User: A phenylalanine on a helix, with leucines close by, marks this site on a carrier domain-containing protein from Paenibacillus.

Target: MDESAVKETVIRSLEDVLEKKIPSIEECNLINEGLDSFKLLNLLVLLEEELNFEFEDHDLAPENFTTLAAFMNMLSKYNVDTS

Starting antibody Fv: VH: EVQLQESGPSLVKPSQTLSLTCSVTGDSRSDYGISWIRKFPGNKLEYMGYILGEFPPDYHPSLKSRISITRDTSKNQYYLQLNSVTTEDTATYYCASAIFKVWGAGTTVTVSS VL: DIVLTQSPATLSVTPGDSVSLSCRASQSVKFYVHWYQQKSHESPRLLIKYKNTAVSGIPSRFSGSGSGTDFTLSINSVETEDFGMYFCQQFYEDPLTFGGGTKLEIK

Predicted structure:
Amino acid sequence: MDESAVKETVIRSLEDVLEKKIPSIEECNLINEGLDSFKLLNLLVLLEEELNFEFEDHDLAPENFTTLAAFMNMLSKYNVDTS
Amino acid sequence: EVQLQESGPSLVKPSQTLSLTCSVTGDSRSDYGISWIRKFPGNKLEYMGYILGEFPPDYHPSLKSRISITRDTSKNQYYLQLNSVTTEDTATYYCASAIFKVWGAGTTVTVSS
Amino acid sequence: DIVLTQSPATLSVTPGDSVSLSCRASQSVKFYVHWYQQKSHESPRLLIKYKNTAVSGIPSRFSGSGSGTDFTLSINSVETEDFGMYFCQQFYEDPLTFGGGTKLEIK
């Protein structure tokens, strides 16, 4: 339940930052969908507020942001809150 | 315990290319998101750009035609190139981690003939 | 570009005073404001994230507030180590921009 709510928040935030719906978001490469370095910075800021936690610099590696699955796996180490 | 250190020339002539290096130490990871920021005389800060891995770099629009940010993962180093400098590029240049939590000590560059 | 206007430009105080530093954005940046401290001969240090979230290790006398266009950094009972420059920054819109800074100095 908590993981599902977090996933919905991440998907909403990705689509918001990318300014489009992504029907294949569970399988796609996010770089191919338009995620660049600035959009990534904006996403990180948005998620820290939305999920009430603080990213550690060590986890901000590019492999953590190429797919939704990688992103969710990295987030699983944090105690996030969907408020 | 991630540490960042800028290096490069302290004096560059107008119309030349300014080249700076940011070296990352204190962590076993070799691929960081790195931003470049500069502080002008008079204490004005300007974000210059950001690079994370293979993601396309982000550049400040006013610099886009003459800036390049690149990396060498084998050395855990990140590079700033600024072409066609003028005296208005005189500043202290910093590199910083992804969301600006860790900053380097800064390196002062003077552009003068 | 979103312009951040900090006021006052200089604030002269005695240790023990409580102070407020203002940052006003030219358009709404929601809650996407960070605050930095820069002491003489040092690099900037992140104090407050997202208007009001103190970074780990920052003294509790620092706090942030505001939203939209008006943001405040408050220092309750200034200590001698607090003198220096304070900058706000917005993360809401590309390009990221900084305020012009407020110098906090001893009276």

What holds them together?

Advisor: Light-chain Asp94 and Leu96 rest on that residue, target Phe38, while the heavy chain covers target Leu40, Leu41 and Leu60. Numbering is sequential along each chain. All structures and outcomes here are computed, not measured.

User: What about heavy-chain Ala98Leu with light-chain Phe91Ile? Ala98 grazes target Leu41; Phe91 packs on target Val45 and hydrogen-bonds to Asn42 through backbone.

Advisor: The pair is predicted to be neutral, so the start remains the current lead. Leu98 still only grazes, and Ile91 loses both contacts at no evident cost.

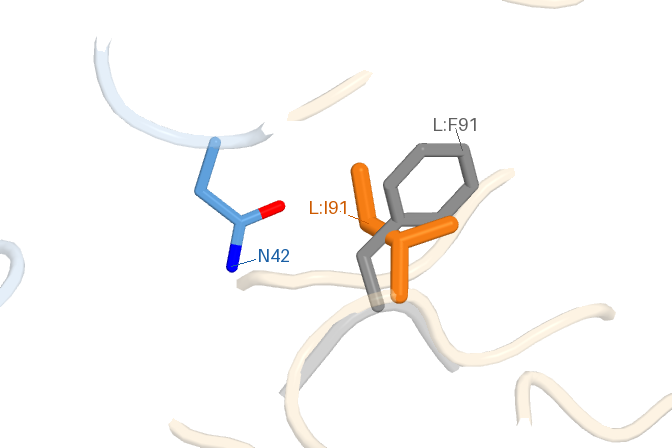
Light-chain Phe91Ile by target Asn42, with old side chains gray, new ones orange and target residues blue. Here and below, any dashes link polar atoms that lie close in one sampled model; the discussion ignores those that don't recur across predictions.

User: And heavy-chain Pro56Val with light-chain Tyr32Phe, Phe91Tyr and Tyr92Phe? Besides Phe91's contacts, Pro56, Tyr32 and Tyr92 brush target Ser37, Leu46 and Asn42, respectively.

Advisor: This variant scores below the current lead. Val56 gains a backbone hydrogen bond to target Ser37, but Tyr91 lacks the one to Asn42. Ile91 lacks it too, so that loss alone is a weak explanation.

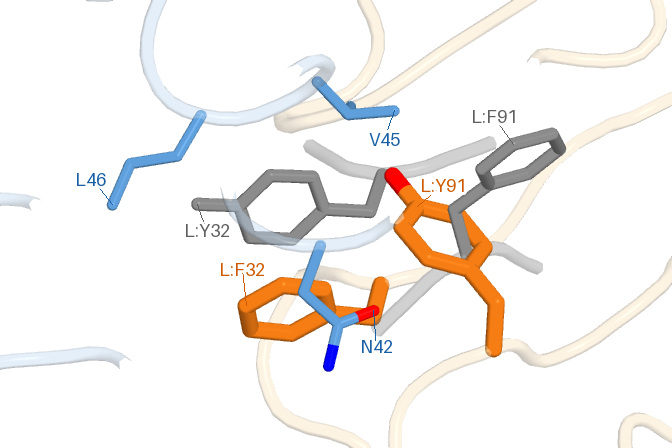
Light-chain Phe91Tyr and Tyr32Phe by target Asn42, Val45 and Leu46.

User: Heavy-chain Gly33Met and Leu52Asn? Gly33 has no steady contact; Leu52 packs on target Leu60.

Advisor: The score hardly moves. Both new side chains touch lightly, and light-chain packing gained on target Leu41 and Glu49 may compensate.

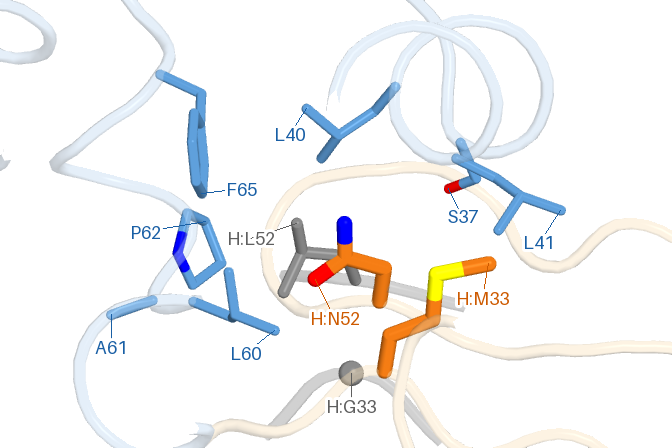
Heavy-chain Leu52Asn and Gly33Met near target Leu40, Leu41 and Leu60.

User: Heavy-chain Asp31Met and Phe55Leu? Asp31 makes no steady contact; Phe55 lies against target Asp36, Leu40 and Pro62.

Advisor: These are predicted to be neutral. The smaller Leu55 loosens its hold, perhaps offset by Met31 packing on target Asp57.

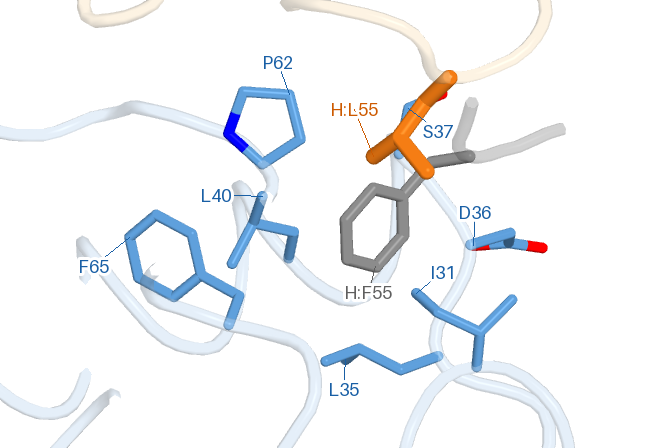
Heavy-chain Phe55Leu near target Asp36, Leu40 and Pro62.

User: Heavy-chain Gly53Tyr with light-chain Tyr32Val? Gly53 has no steady partner, and Tyr32 skims target Leu46.

Advisor: They score level with the current lead. Tyr53 finds no partner either, and Val32 only skims target Asn42.

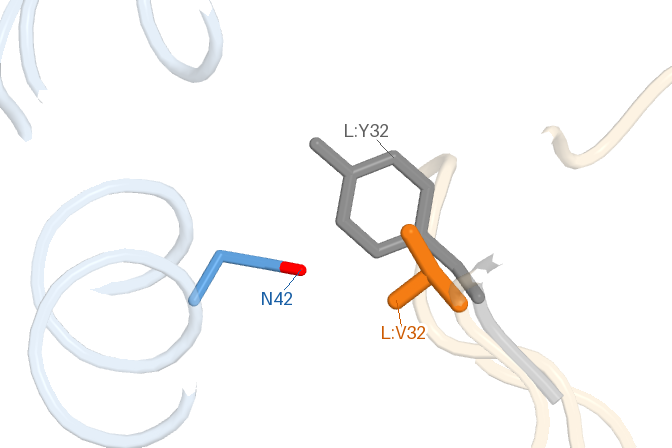
Light-chain Tyr32Val beside target Asn42.

User: Heavy-chain Asp58Thr with light-chain Tyr50Lys? Asp58 grazes target Ser37; Tyr50 packs on target Val45.

Advisor: Again the prediction is neutral. Thr58 hydrogen-bonds to target Ser37, while Lys50 covers Val45 and Leu46 and forms a salt bridge with Glu49. The cost of desolvating polar groups may cancel these gains.

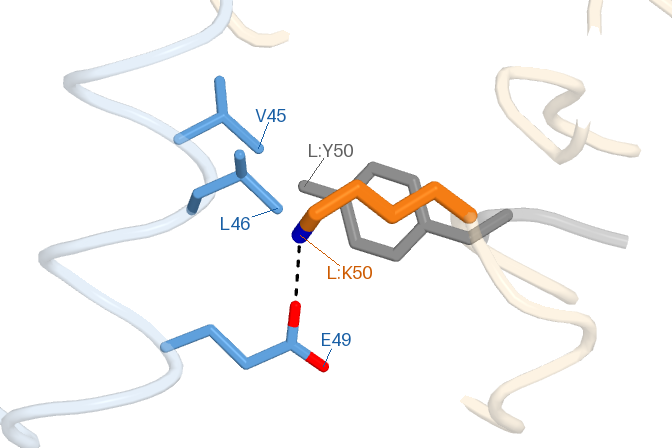
Light-chain Tyr50Lys by target Val45, Leu46 and Glu49.

User: Heavy-chain Asp31Leu and Lys101Ala, with light-chain Tyr92His and Asp94Ser? Asp31 is free, Lys101 pairs with target Glu54, Tyr92 brushes target Asn42, and Asp94 meets target Phe38.

Advisor: The score is essentially unchanged. The salt bridge disappears, His92 hydrogen-bonds to target Glu19, and Ser94 keeps its packing, suggesting an even trade.

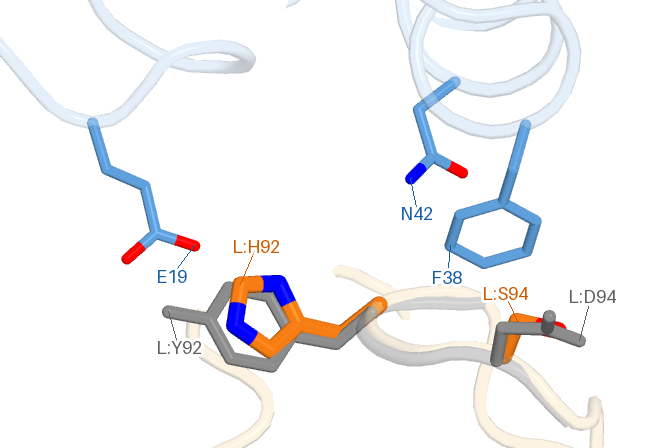
Light-chain Tyr92His and Asp94Ser by target Glu19, Phe38 and Asn42.

User: Heavy-chain Arg29Val and Phe55Trp, with light-chain Phe91Ser and Tyr92Arg? Arg29 grazes target Asp57, Phe55 covers the target's Leu40 patch, and Phe91 and Tyr92 meet target Asn42.

Advisor: The set is predicted to stabilize the complex and becomes the current lead. Trp55's larger ring also reaches target Ile31, Ser37, Ala61 and Phe65. Ser91 hydrogen-bonds to target Asn42 through both backbone and side chain, and Arg92 forms a salt bridge with target Glu19. Each could help, but none is tested alone.

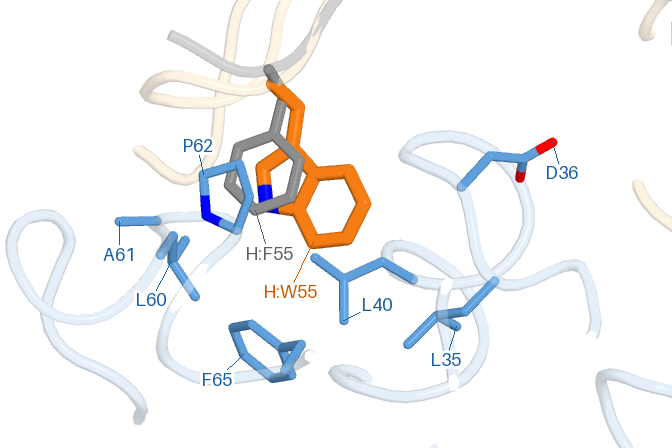
Heavy-chain Phe55Trp among target Asp36, Leu40, Pro62 and Phe65.

User: Heavy-chain Tyr50Asn and Leu52Ser, with light-chain Tyr32Lys and Glu93Ile? In order, these residues touch target Leu41; Ser37 and Leu40; Asp16, by hydrogen bond, and Asn42; and, faintly, Phe38.

Advisor: This variant scores far below the current lead. No reliable binding mode emerges, so any reason is tentative, but removing several packing side chains together may be too much.

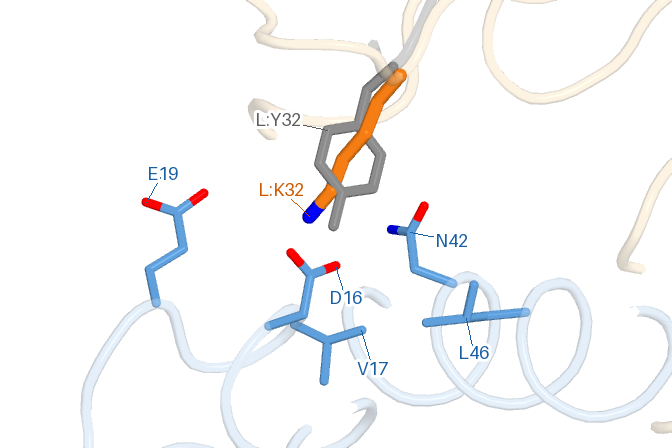
Light-chain Tyr32Lys with target Asp16, Glu19 and Asn42.

User: Heavy-chain Leu52Ala with light-chain Leu96Tyr? Leu52 rests on target Ser37 and Leu40, Leu96 on target Phe38.

Advisor: The pair is predicted to be deleterious. Tyr96 adds target Leu41, but Ala52 loses its packing, and light-chain Tyr50 loses a hydrogen bond to target Asn42. Since Asn52 is tolerated in an earlier variant, shrinking Leu52 may not be the whole cause.

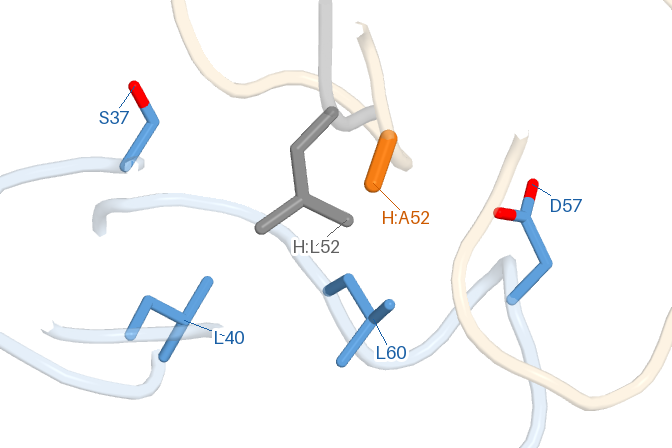
Heavy-chain Leu52Ala near target Ser37, Leu40 and Leu60.

User: Light-chain Tyr50Gln and Glu93Ala? Tyr50 hydrogen-bonds to target Asn42 and covers Val45; Glu93 brushes target Phe38.

Advisor: These are neutral by the score. Gln50 drops the bond but packs on target Val45 and Leu46, and salt bridges appearing elsewhere may compensate.

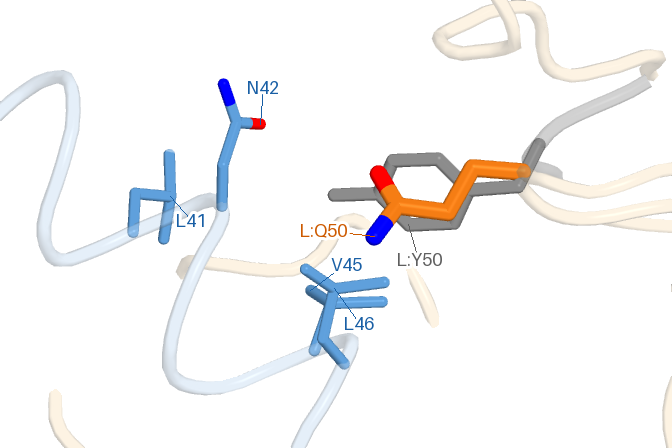
Light-chain Tyr50Gln by target Asn42, Val45 and Leu46.

User: Heavy-chain Asp31Asn and Ala98Val? They lightly touch target Asp57 and Leu41, respectively.

Advisor: This variant is superior by the score and takes over as the current lead. Val98 packs on target Leu41, and heavy-chain Tyr32 settles on target Asp57. Asn31 has no steady contact but removes a negative charge near that aspartate. Either mutation could be responsible.

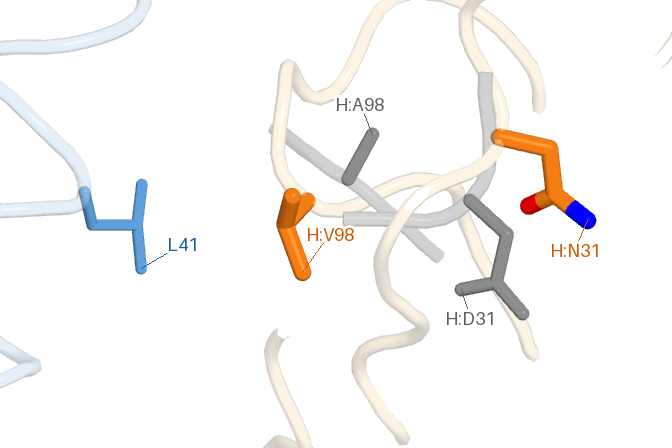
Heavy-chain Ala98Val and Asp31Asn, with target Leu41.

User: Heavy-chain Val98Gly with light-chain Ser91Thr? Val98 sits on target Leu41; Ser91 bonds to target Asn42.

Advisor: They are predicted to destabilize the complex. Thr91 keeps both hydrogen bonds, while Gly98 barely reaches the leucine and heavy-chain Tyr32 and Tyr50 lose contacts. Lost packing seems the likelier cause.

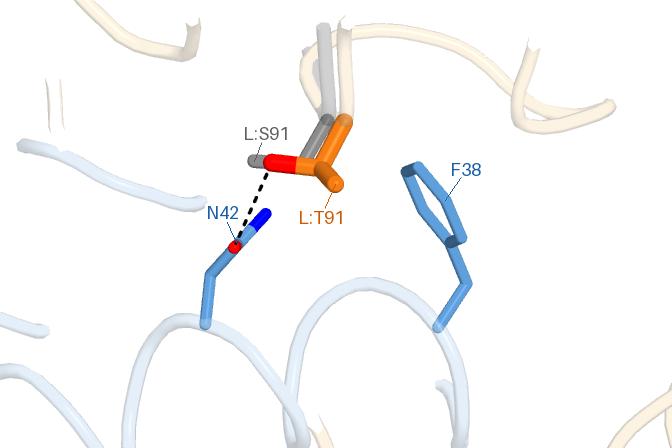
Light-chain Ser91Thr by target Phe38 and Asn42.

User: Heavy-chain Gly53Phe with light-chain Ser91Leu? Gly53 skims target Asp57 and Leu60; Ser91 holds target Asn42.

Advisor: The variant is far inferior by the score. Phe53 packs on target Ala61 and Pro62, but the pose shifts, heavy-chain Tyr32 leaves target Glu48 and Phe55, and Leu91 keeps only the backbone bond. Bulk at both positions is tolerated in the starting design, so the current lead may fit more tightly.

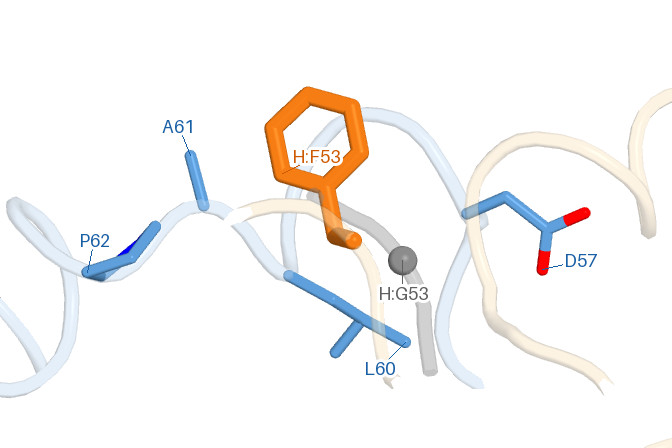
Heavy-chain Gly53Phe near target Leu60, Ala61 and Pro62.

User: Heavy-chain Glu54Phe with light-chain Lys30Arg? Glu54 bonds backbone to backbone with target Leu60, packs on Ala61 and sits near Glu63; Lys30 grazes target Asp16 and Glu19.

Advisor: The pair is predicted to be beneficial and is now the current lead. Phe54 keeps the backbone bond and packs on target His58 and Ala61, while Arg30 forms salt bridges with target Asp16 and Glu19. Relieved repulsion and better charge pairing may both contribute.

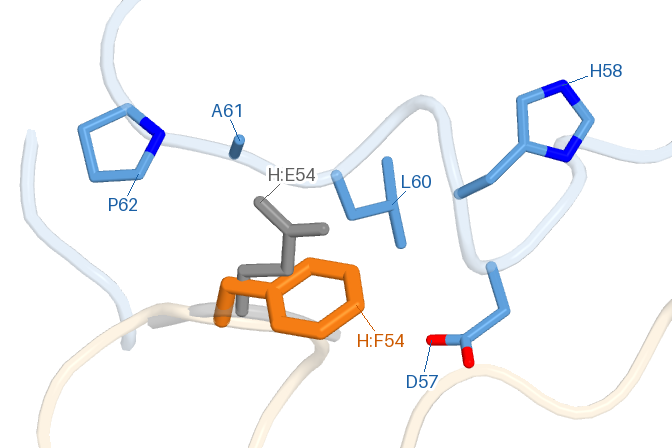
Heavy-chain Glu54Phe by target His58, Leu60 and Ala61.

User: Heavy-chain Phe54Ile and Trp55Phe, with light-chain Tyr50Met and Asp94Phe? Phe54 holds target His58, Leu60 and Ala61; Trp55 spans target Ile31 to Phe65; Tyr50 bonds to target Asn42; Asp94 meets target Phe38.

Advisor: Together they are predicted to destabilize the complex greatly. Ile54 and Met50 lose their hydrogen bonds, Phe55 covers less surface, and Phe94 finds no new partner. The losses probably add up.

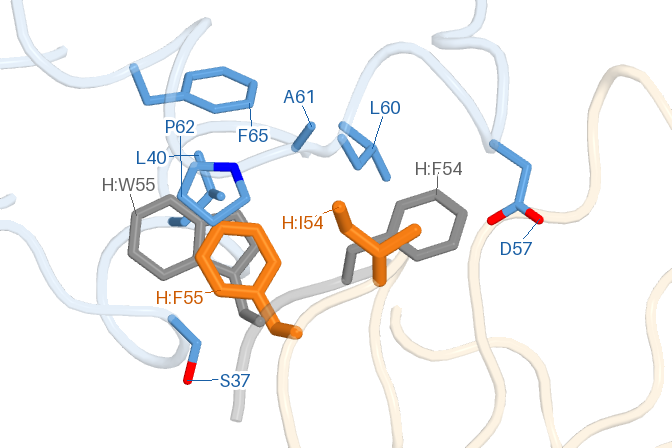
Heavy-chain Trp55Phe and Phe54Ile near target Leu40, Ala61 and Pro62.

User: Which design is best, and what does this target want?

Advisor: The best carries heavy-chain Arg29Val, Asp31Asn, Glu54Phe, Phe55Trp and Ala98Val, with light-chain Lys30Arg, Phe91Ser and Tyr92Arg. It scores far above the start, with a confidently predicted interface.

Final design: VH: EVQLQESGPSLVKPSQTLSLTCSVTGDSVSNYGISWIRKFPGNKLEYMGYILGFWPPDYHPSLKSRISITRDTSKNQYYLQLNSVTTEDTATYYCASVIFKVWGAGTTVTVSS VL: DIVLTQSPATLSVTPGDSVSLSCRASQSVRFYVHWYQQKSHESPRLLIKYKNTAVSGIPSRFSGSGSGTDFTLSINSVETEDFGMYFCQQSREDPLTFGGGTKLEIK

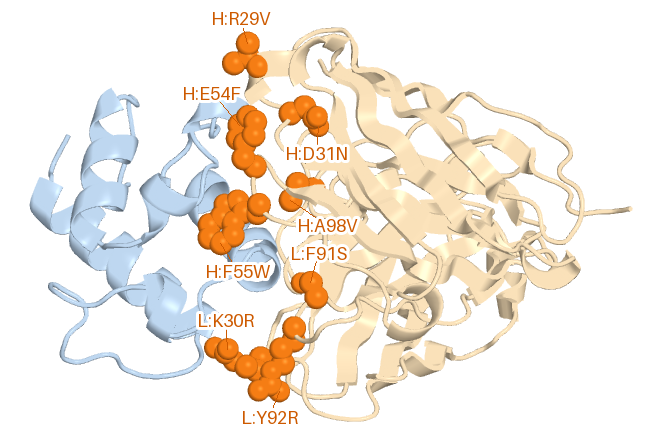
The final complex, with the target pale blue, the binder pale orange and mutated side chains as orange spheres.

The predictions favor nonpolar cover from the heavy chain: tryptophan at 55 over target Leu40, Pro62 and Phe65, phenylalanine at 54 against His58 and Ala61, and valine at 98 on Leu41. Heavy-chain Tyr32, Tyr50 and Leu52 complete that surface.

In the light chain, they favor arginines at 30 and 92 facing target Asp16 and Glu19, a small hydrogen-bonding residue at 91 for Asn42, and Asp94 and Leu96 retained on Phe38.

They disfavor stripping side chains from the target's leucine patch, or adding bulk at heavy-chain 53 and light-chain 91 together in the improved interface. Because the mutations come in groups, each single-position preference remains an inference.